Side-chain swaps in a minibinder against Lygus hesperus aralkylamine N-acetyltransferase

An arginine projects from a helix of the target, aralkylamine N-acetyltransferase from Lygus hesperus, placing a positive charge among valine, tyrosine and leucine side chains. This patch and a neighbouring strand near the target's N terminus formed the site for a 75-residue minibinder. All structures and effects described here came from computation, and none was measured experimentally.

Target sequence: MPEWTIEKCTLGDKEGVYDLLKRAFFKYEPLTCDLTDHPPMDDLFAIKMIDQGHSYKAVLPSGKIVGVVINVHFPDIPDDEEPPTSGRISQVVKFFEFLEKQAELDENGLLELFILAVDPDFRRQGMAKDLGRVSVRYAELSGYRGIKISCTSQYSADAATALGFTLVHSMPYTDYKDEEGNPIFTPALPHTHARIFVKDFDKTK

Starting binder sequence: VDVFARKGSGLVLFDLNDPEEIKELKEFLKELKEEGKLSGFQLILFAKDDDEAMRKLAEFIKAEYPDIKVNYNVR

Co-folded model of the target and the binder:
Amino acid sequence: MPEWTIEKCTLGDKEGVYDLLKRAFFKYEPLTCDLTDHPPMDDLFAIKMIDQGHSYKAVLPSGKIVGVVINVHFPDIPDDEEPPTSGRISQVVKFFEFLEKQAELDENGLLELFILAVDPDFRRQGMAKDLGRVSVRYAELSGYRGIKISCTSQYSADAATALGFTLVHSMPYTDYKDEEGNPIFTPALPHTHARIFVKDFDKTK
Amino acid sequence: VDVFARKGSGLVLFDLNDPEEIKELKEFLKELKEEGKLSGFQLILFAKDDDEAMRKLAEFIKAEYPDIKVNYNVR
């Protein structure tokens, strides 16, 4: 029997989601988990994207948020949202732009499953899969062409596979190099590849 | 859909705007109520718009089946 319920994120959930990201995402995300200086809540892109209304939370009867999926429709990002210009986050953004170009991915009509985070105490109970299932169904019923997930970890790649996404691109981190031939990212094992997965919907209706 | 396969996940999703899914939802609720298993599941009921008819249907389901957690979700 599930201990948690899955509900749409609202604007009042930003603090609870940010607290979850501190416990479950910042410490584990392979390209940034070595950083100790994360953006405050009001500056974190993912938290701002809750305003789009595409995101879901897993909550206990107490109201504690123990899981989140933050879905983003990138064409709807406000015009005044400034991309990062330097530092690690800028490198991560450039990397995914490179991957998408390398994959020749047509991103029109895709919702992006941007963050999927589960409280460490609730892992391996099906919460990530349930949050993903809600996201997939939401995207389908909302008229998107499909839904995309970019996976930096082996764990998120396994989750995308279990949700029935199709792998469309994979690149070893060791192949992404600076001008001097040095790898730009050296995440810890088992995180050896970045991957892009897509699930396209039948839109003949 | 196999009810035993669904109970393993504890989450079921229905589109209130699709008449076939409403039919499936009614069968699901009836079968699980008869088996005393409603409390093992949660429902998400998706609606395209938060119109009066969809709100009334979601409220009816919540009232008729108090043992299952129901979330009404306008997309």

In the starting model, the binder's first strand lay along the target helix. Binder L11 packed against D130 and made a backbone hydrogen bond to R133, while binder L13 touched V134 and the arginine, R137, and binder D15 touched L141. Binder E21 formed a salt bridge with R137, and the binder's second and third strands reached both the helical patch and the target strand. Each mutant was compared with the baseline, the best design up to that point.

In the mutant combining L11D, I44W and N73G, predicted recognition of the target was far poorer. Binder L11 had rested against target D130, I44 against target I6 and V134, and N73 had hydrogen-bonded to target Y56. No reliable pose emerged to show what replaced these contacts. Repulsion between aspartates, crowding by tryptophan and a strand loosened by glycine were all plausible causes. The starting design remained the baseline.

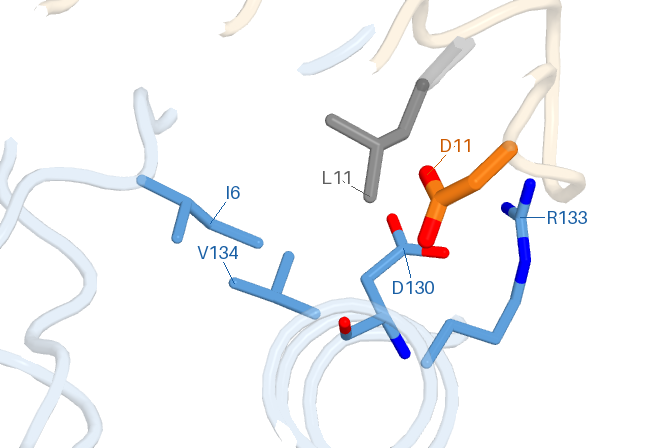
L11D laid onto the earlier pose near target I6, D130, R133 and V134, with the old side chain gray, the new one orange and target residues blue. Dashes in these pictures mark polar contacts in a single prediction; the text goes by what most predictions agree on, which may be fewer bonds.

Scoring L11K with N71Q suggested far poorer binding, and the pair was discarded. The complex could not be modelled with confidence. Lysine might have complemented target D130, so losses with either charge at binder position 11 hinted at a need for a nonpolar side chain. However, the longer glutamine could also have disrupted the hydrogen bond from binder N71 to the backbone of target I6.

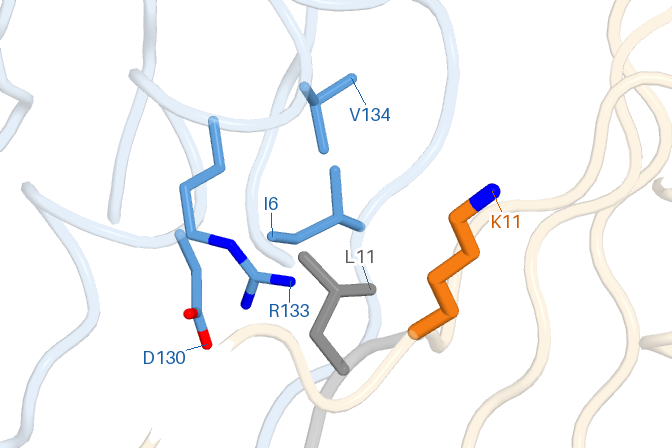
L11K laid onto the earlier pose, with target I6, D130, R133 and V134.

The G40N mutant was predicted to leave the binder better able to bind. The loop glycine had only grazed target M1 and P2, and the asparagine made no lasting contact. Elsewhere, binder S9 gained packing against target W4, and binder S39 formed a backbone-to-backbone hydrogen bond with target M1. The benefit may therefore have been indirect, with a less flexible residue settling the loop. This mutant became the baseline.

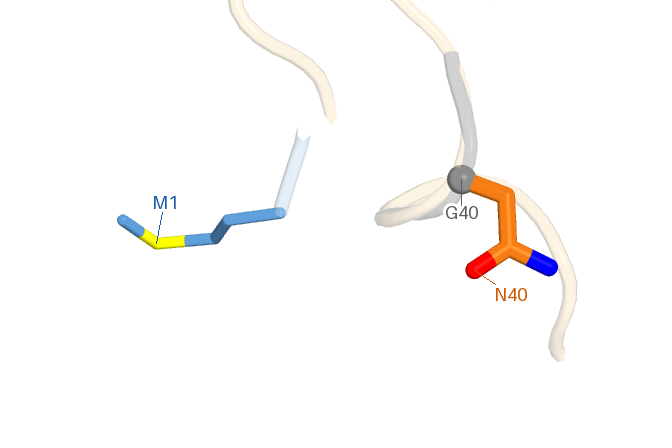
G40N shown with target M1.

Together, L13T, L29V and R75L likely favored complex formation. In the binder's first strand, T13 kept the contact with target R137 but gave up V134, which binder L11 picked up. At the binder's C terminus, L75 still lay against target Y138 and L141, without the arginine's hydrogen bond to the L141 backbone. Binder position 29, in a helix, had no stable target contact before or after. Threonine generally suits strands, and leucine may have better matched the nonpolar patch, but no swap could be credited alone. All three were carried forward.

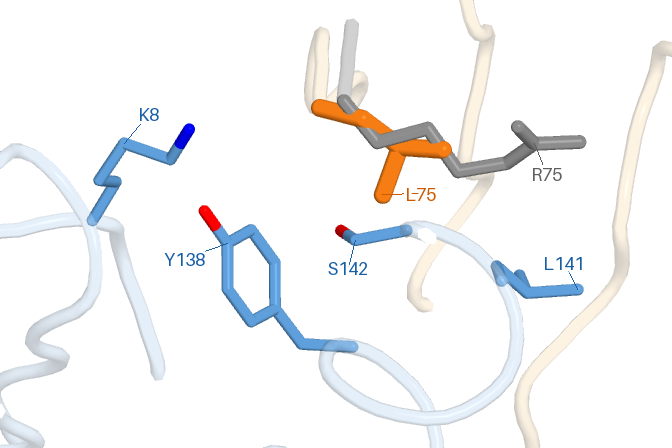
R75L shown with target K8, Y138, L141 and S142.

In the mutant carrying I44V and N71S, computed recognition of the target was better. In the binder's second strand, V44 retained target V134 and released I6. In the third, N71 had by now only a glancing contact with target I6 and E7, whereas S71 hydrogen-bonded to the I6 backbone and packed against E7. Binder N73 traded its hydrogen bond to target Y56 for one to the K8 backbone, and binder F46 and K69 gained contacts with target Y56 and E3, respectively. The smaller side chains may have let the strands fit together more closely. Both swaps entered the baseline.

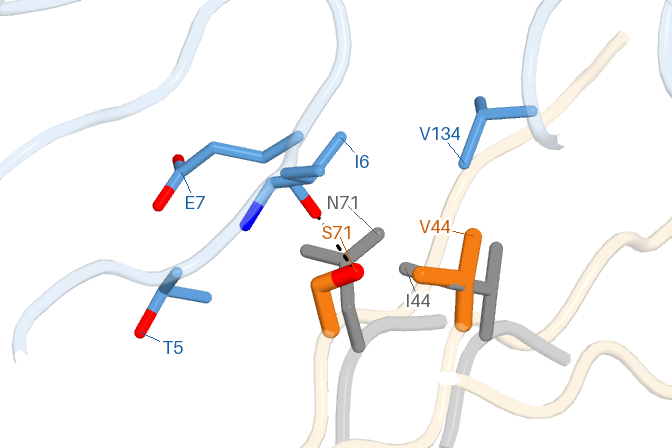
N71S and I44V shown with target T5, I6, E7 and V134.

Evaluation of E21D, V44A and N73K predicted far poorer binding, and the baseline stood. With no dependable pose, only the old contacts offered clues. Aspartate may have been too short to reach target R137, alanine too small to cover target V134, and lysine ill suited to replace the asparagine that bonded to the backbone of positively charged target K8.

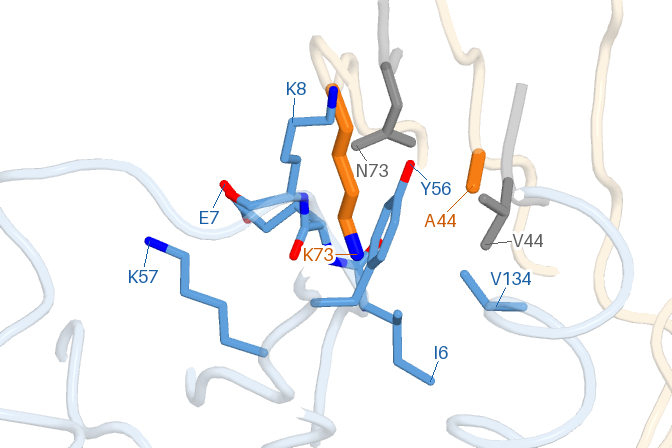
N73K and V44A laid onto the earlier pose, with target I6, E7, K8, Y56, K57 and V134.

The F46A mutant was expected to leave the binder far less able to bind. From the binder's second strand, F46 had touched target Y56, R137, Y138 and L141, and with alanine there the binder could not be placed reliably. Because this swap was made alone, it pointed to the large aromatic side chain as an anchor that a methyl group could not replace. F46 was retained.

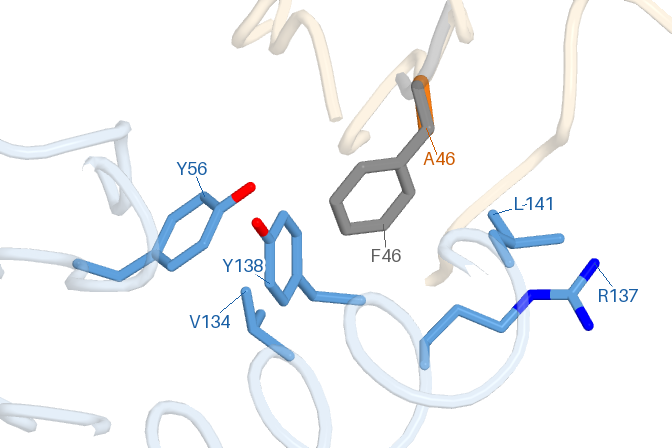
F46A laid onto the earlier pose, with target Y56, V134, R137, Y138 and L141.

V1Q with V3K likely left complex formation about the same. Neither valine near the binder's N terminus had held a consistent target contact. Q1 merely brushed target R137 and E140, K3 found no regular partner, and binder K69 lost its contact with target E3 at no evident net cost. These positions appeared peripheral, and the swaps were not kept.

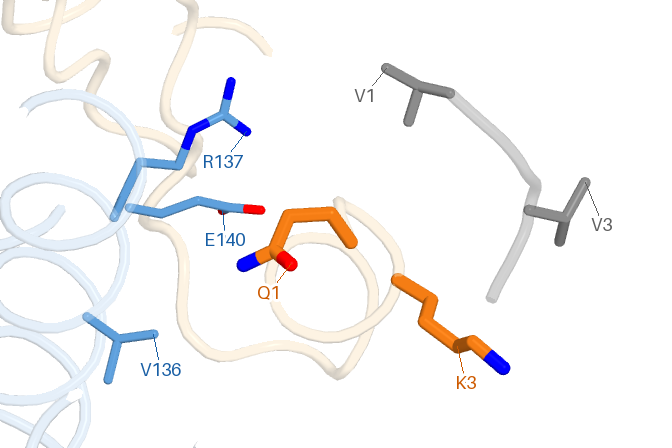
V1Q and V3K with the old binder laid onto the new pose, near target V136, R137 and E140.

In the mutant bearing V1Q, N17D and D67E, modelled recognition was essentially intact. All three positions lay in binder loops, and only D67 had even skimmed the target, at M1. None of the new side chains engaged the target steadily, which probably explained the neutral result. The baseline was unchanged.

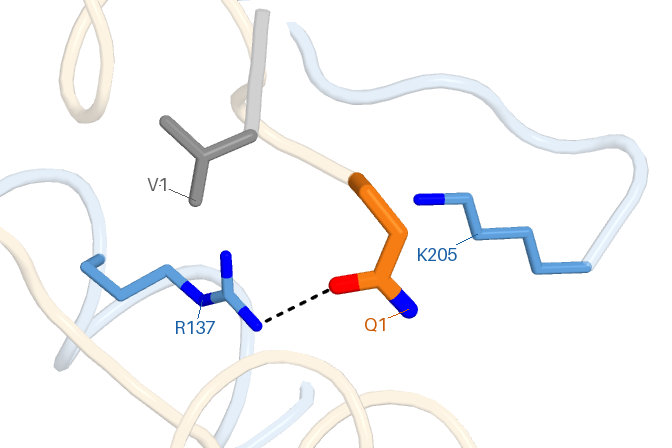
V1Q with the old binder laid onto the new pose, shown with target R137 and K205.

Scoring N40D suggested roughly unchanged binding. Asparagine and aspartate both made only marginal contact with target P2, so this binder loop position seemed indifferent to a negative charge on a side chain of similar shape. N40 stayed in the baseline.

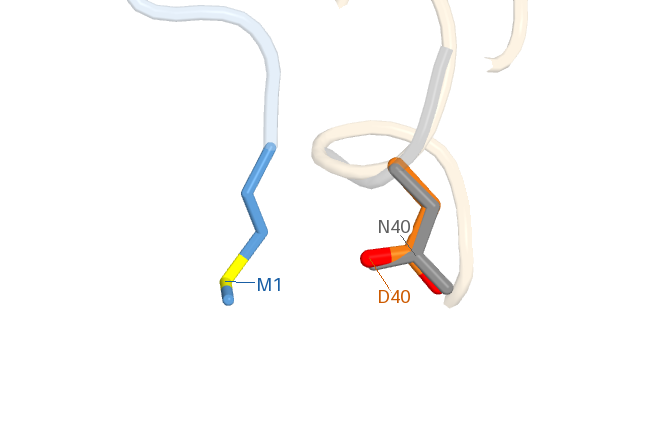
N40D shown with target M1.

The E21I mutant was predicted to leave the binder less able to bind. Glutamate had reached from the binder's second helix to form a salt bridge with target R137, whereas isoleucine made no persistent target contact. This single swap implied that the charge pair contributed usefully, although its loss cost less than removal of the F46 ring. E21 was retained.

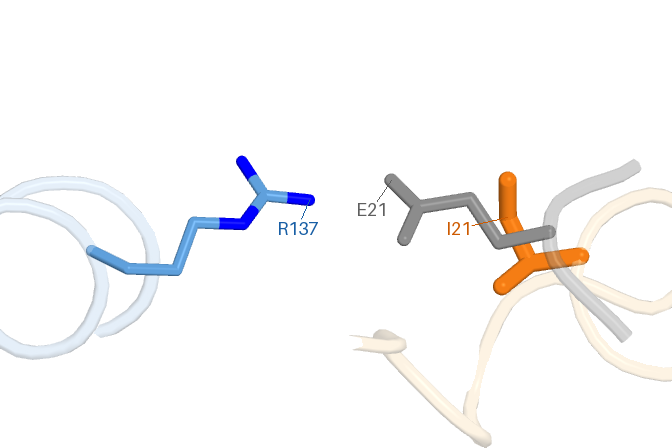
E21I shown with target R137.

The combination of L11D, F46L and K69W likely disfavored complex formation strongly and was set aside. In the baseline, binder L11 touched target I6, D130 and V134, binder F46 lay against the patch around target Y138, and binder K69 met target E3. The mutant gave no trustworthy pose. A carboxylate beside D130 and loss of the aromatic ring were both reasonable explanations, and a cost from the bulky tryptophan could not be excluded.

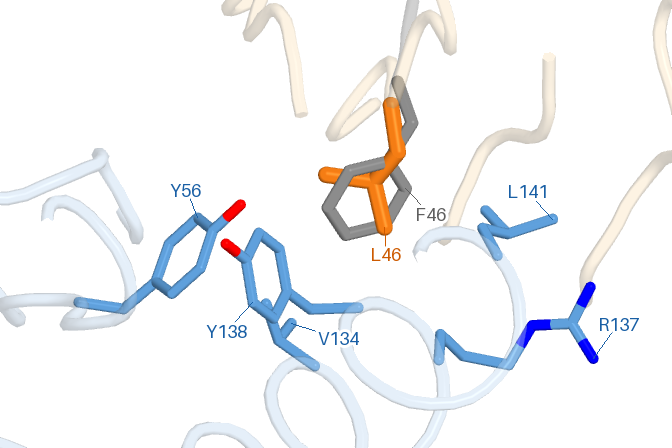
F46L shown with target Y56, V134, R137, Y138 and L141.

In the mutant with D15W, N73R and V74Y, predicted recognition was far poorer. Binder W15 still touched target L141, and Y74 preserved the backbone hydrogen bond to target K8. Binder R73 left target K8 and Y56 for a hydrogen bond to the I6 backbone and a salt bridge with E7. Binder S39 and K69 gained contacts at the target's N terminus, but Q42, V44 and K69 lost their packing against target T5, V134 and E3, respectively. The new polar interactions apparently did not make up for the disturbed packing, and none of the swaps was kept.

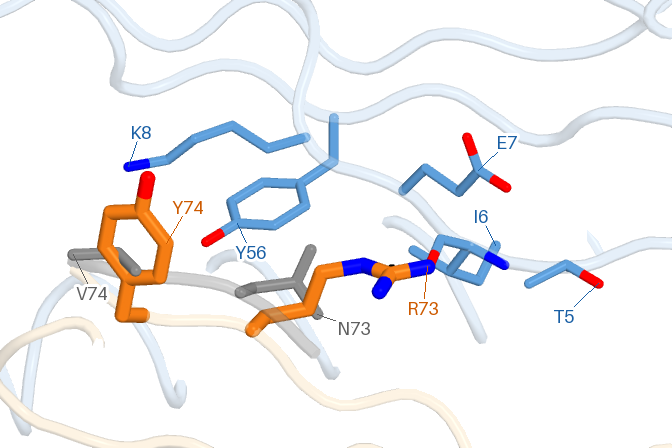
N73R and V74Y shown with target T5, I6, E7, K8 and Y56.

Modelling D2K, K37L and Q42I suggested little change in binding. Binder loop positions 2 and 37 had no settled target contact in either form. In the second strand, Q42 had hydrogen-bonded to the backbone of target W4 and I6 and touched T5. I42 instead packed against target P2 and W4, while binder K69 took up T5. Nonpolar packing may have offset the lost hydrogen bonds. The baseline stood.

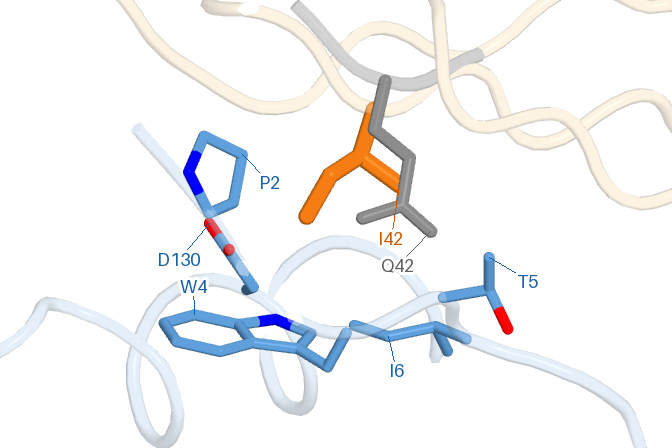
Q42I shown with target P2, W4, T5, I6 and D130.

The mutant pairing V44I with L75P was expected to leave the binder far less able to bind. Binder I44 regained target I6 alongside V134, and P75 kept target Y138 but exchanged L141 for S142. The pose shifted: binder F46 lost target Y56, K69 lost target E3, and the N73 hydrogen bond moved from the target K8 backbone back to Y56. This reversed changes seen with I44V and N71S, suggesting that extra bulk at position 44 altered the fit, though the rigid proline may also have contributed. Neither swap was adopted.

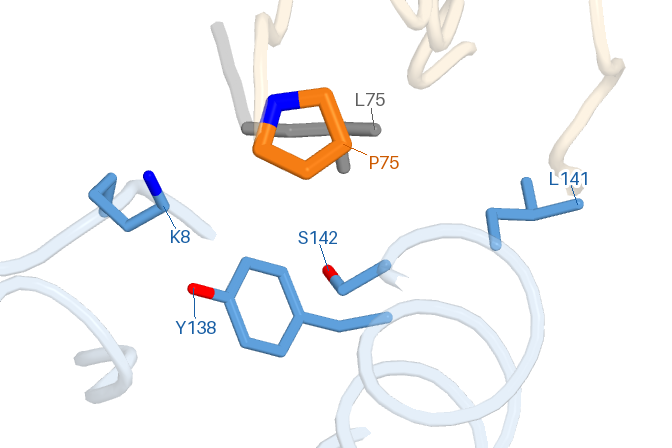
L75P shown with target K8, Y138, L141 and S142.

The best design overall carried L13T, L29V, G40N, I44V, N71S and R75L. It was predicted to bind far better than the starting design, with a confidently modelled interface.

Final binder sequence: VDVFARKGSGLVTFDLNDPEEIKELKEFVKELKEEGKLSNFQLVLFAKDDDEAMRKLAEFIKAEYPDIKVSYNVL

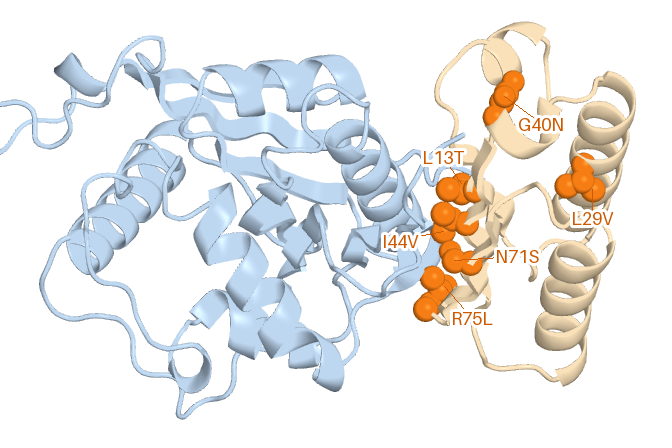
The final complex, with the target pale blue, the binder pale orange and side chains that differ from the start as orange spheres.

The predictions favored a binder that covered the target's helical patch with nonpolar side chains and met its N-terminal strand with hydrogen bonds. The clearest evidence supported a large side chain such as phenylalanine at binder position 46, against target Y56, R137, Y138 and L141, and glutamate at position 21, opposite R137. Combined swaps gave less direct support for leucine at binder positions 11 and 75, threonine at 13 and a compact valine at 44. Along the target strand, the favored design used small polar side chains, S71 and N73, to reach the backbone of target I6 and K8, helped by the backbone of binder V74. Binder position 42 accepted glutamine or isoleucine, and position 40 did better with asparagine or aspartate than with glycine. The predictions argued against removing the F46 ring or the E21 charge and, less certainly, against charge at position 11, glycine or long basic residues at 73, proline at 75, and side chains larger or smaller than valine at 44.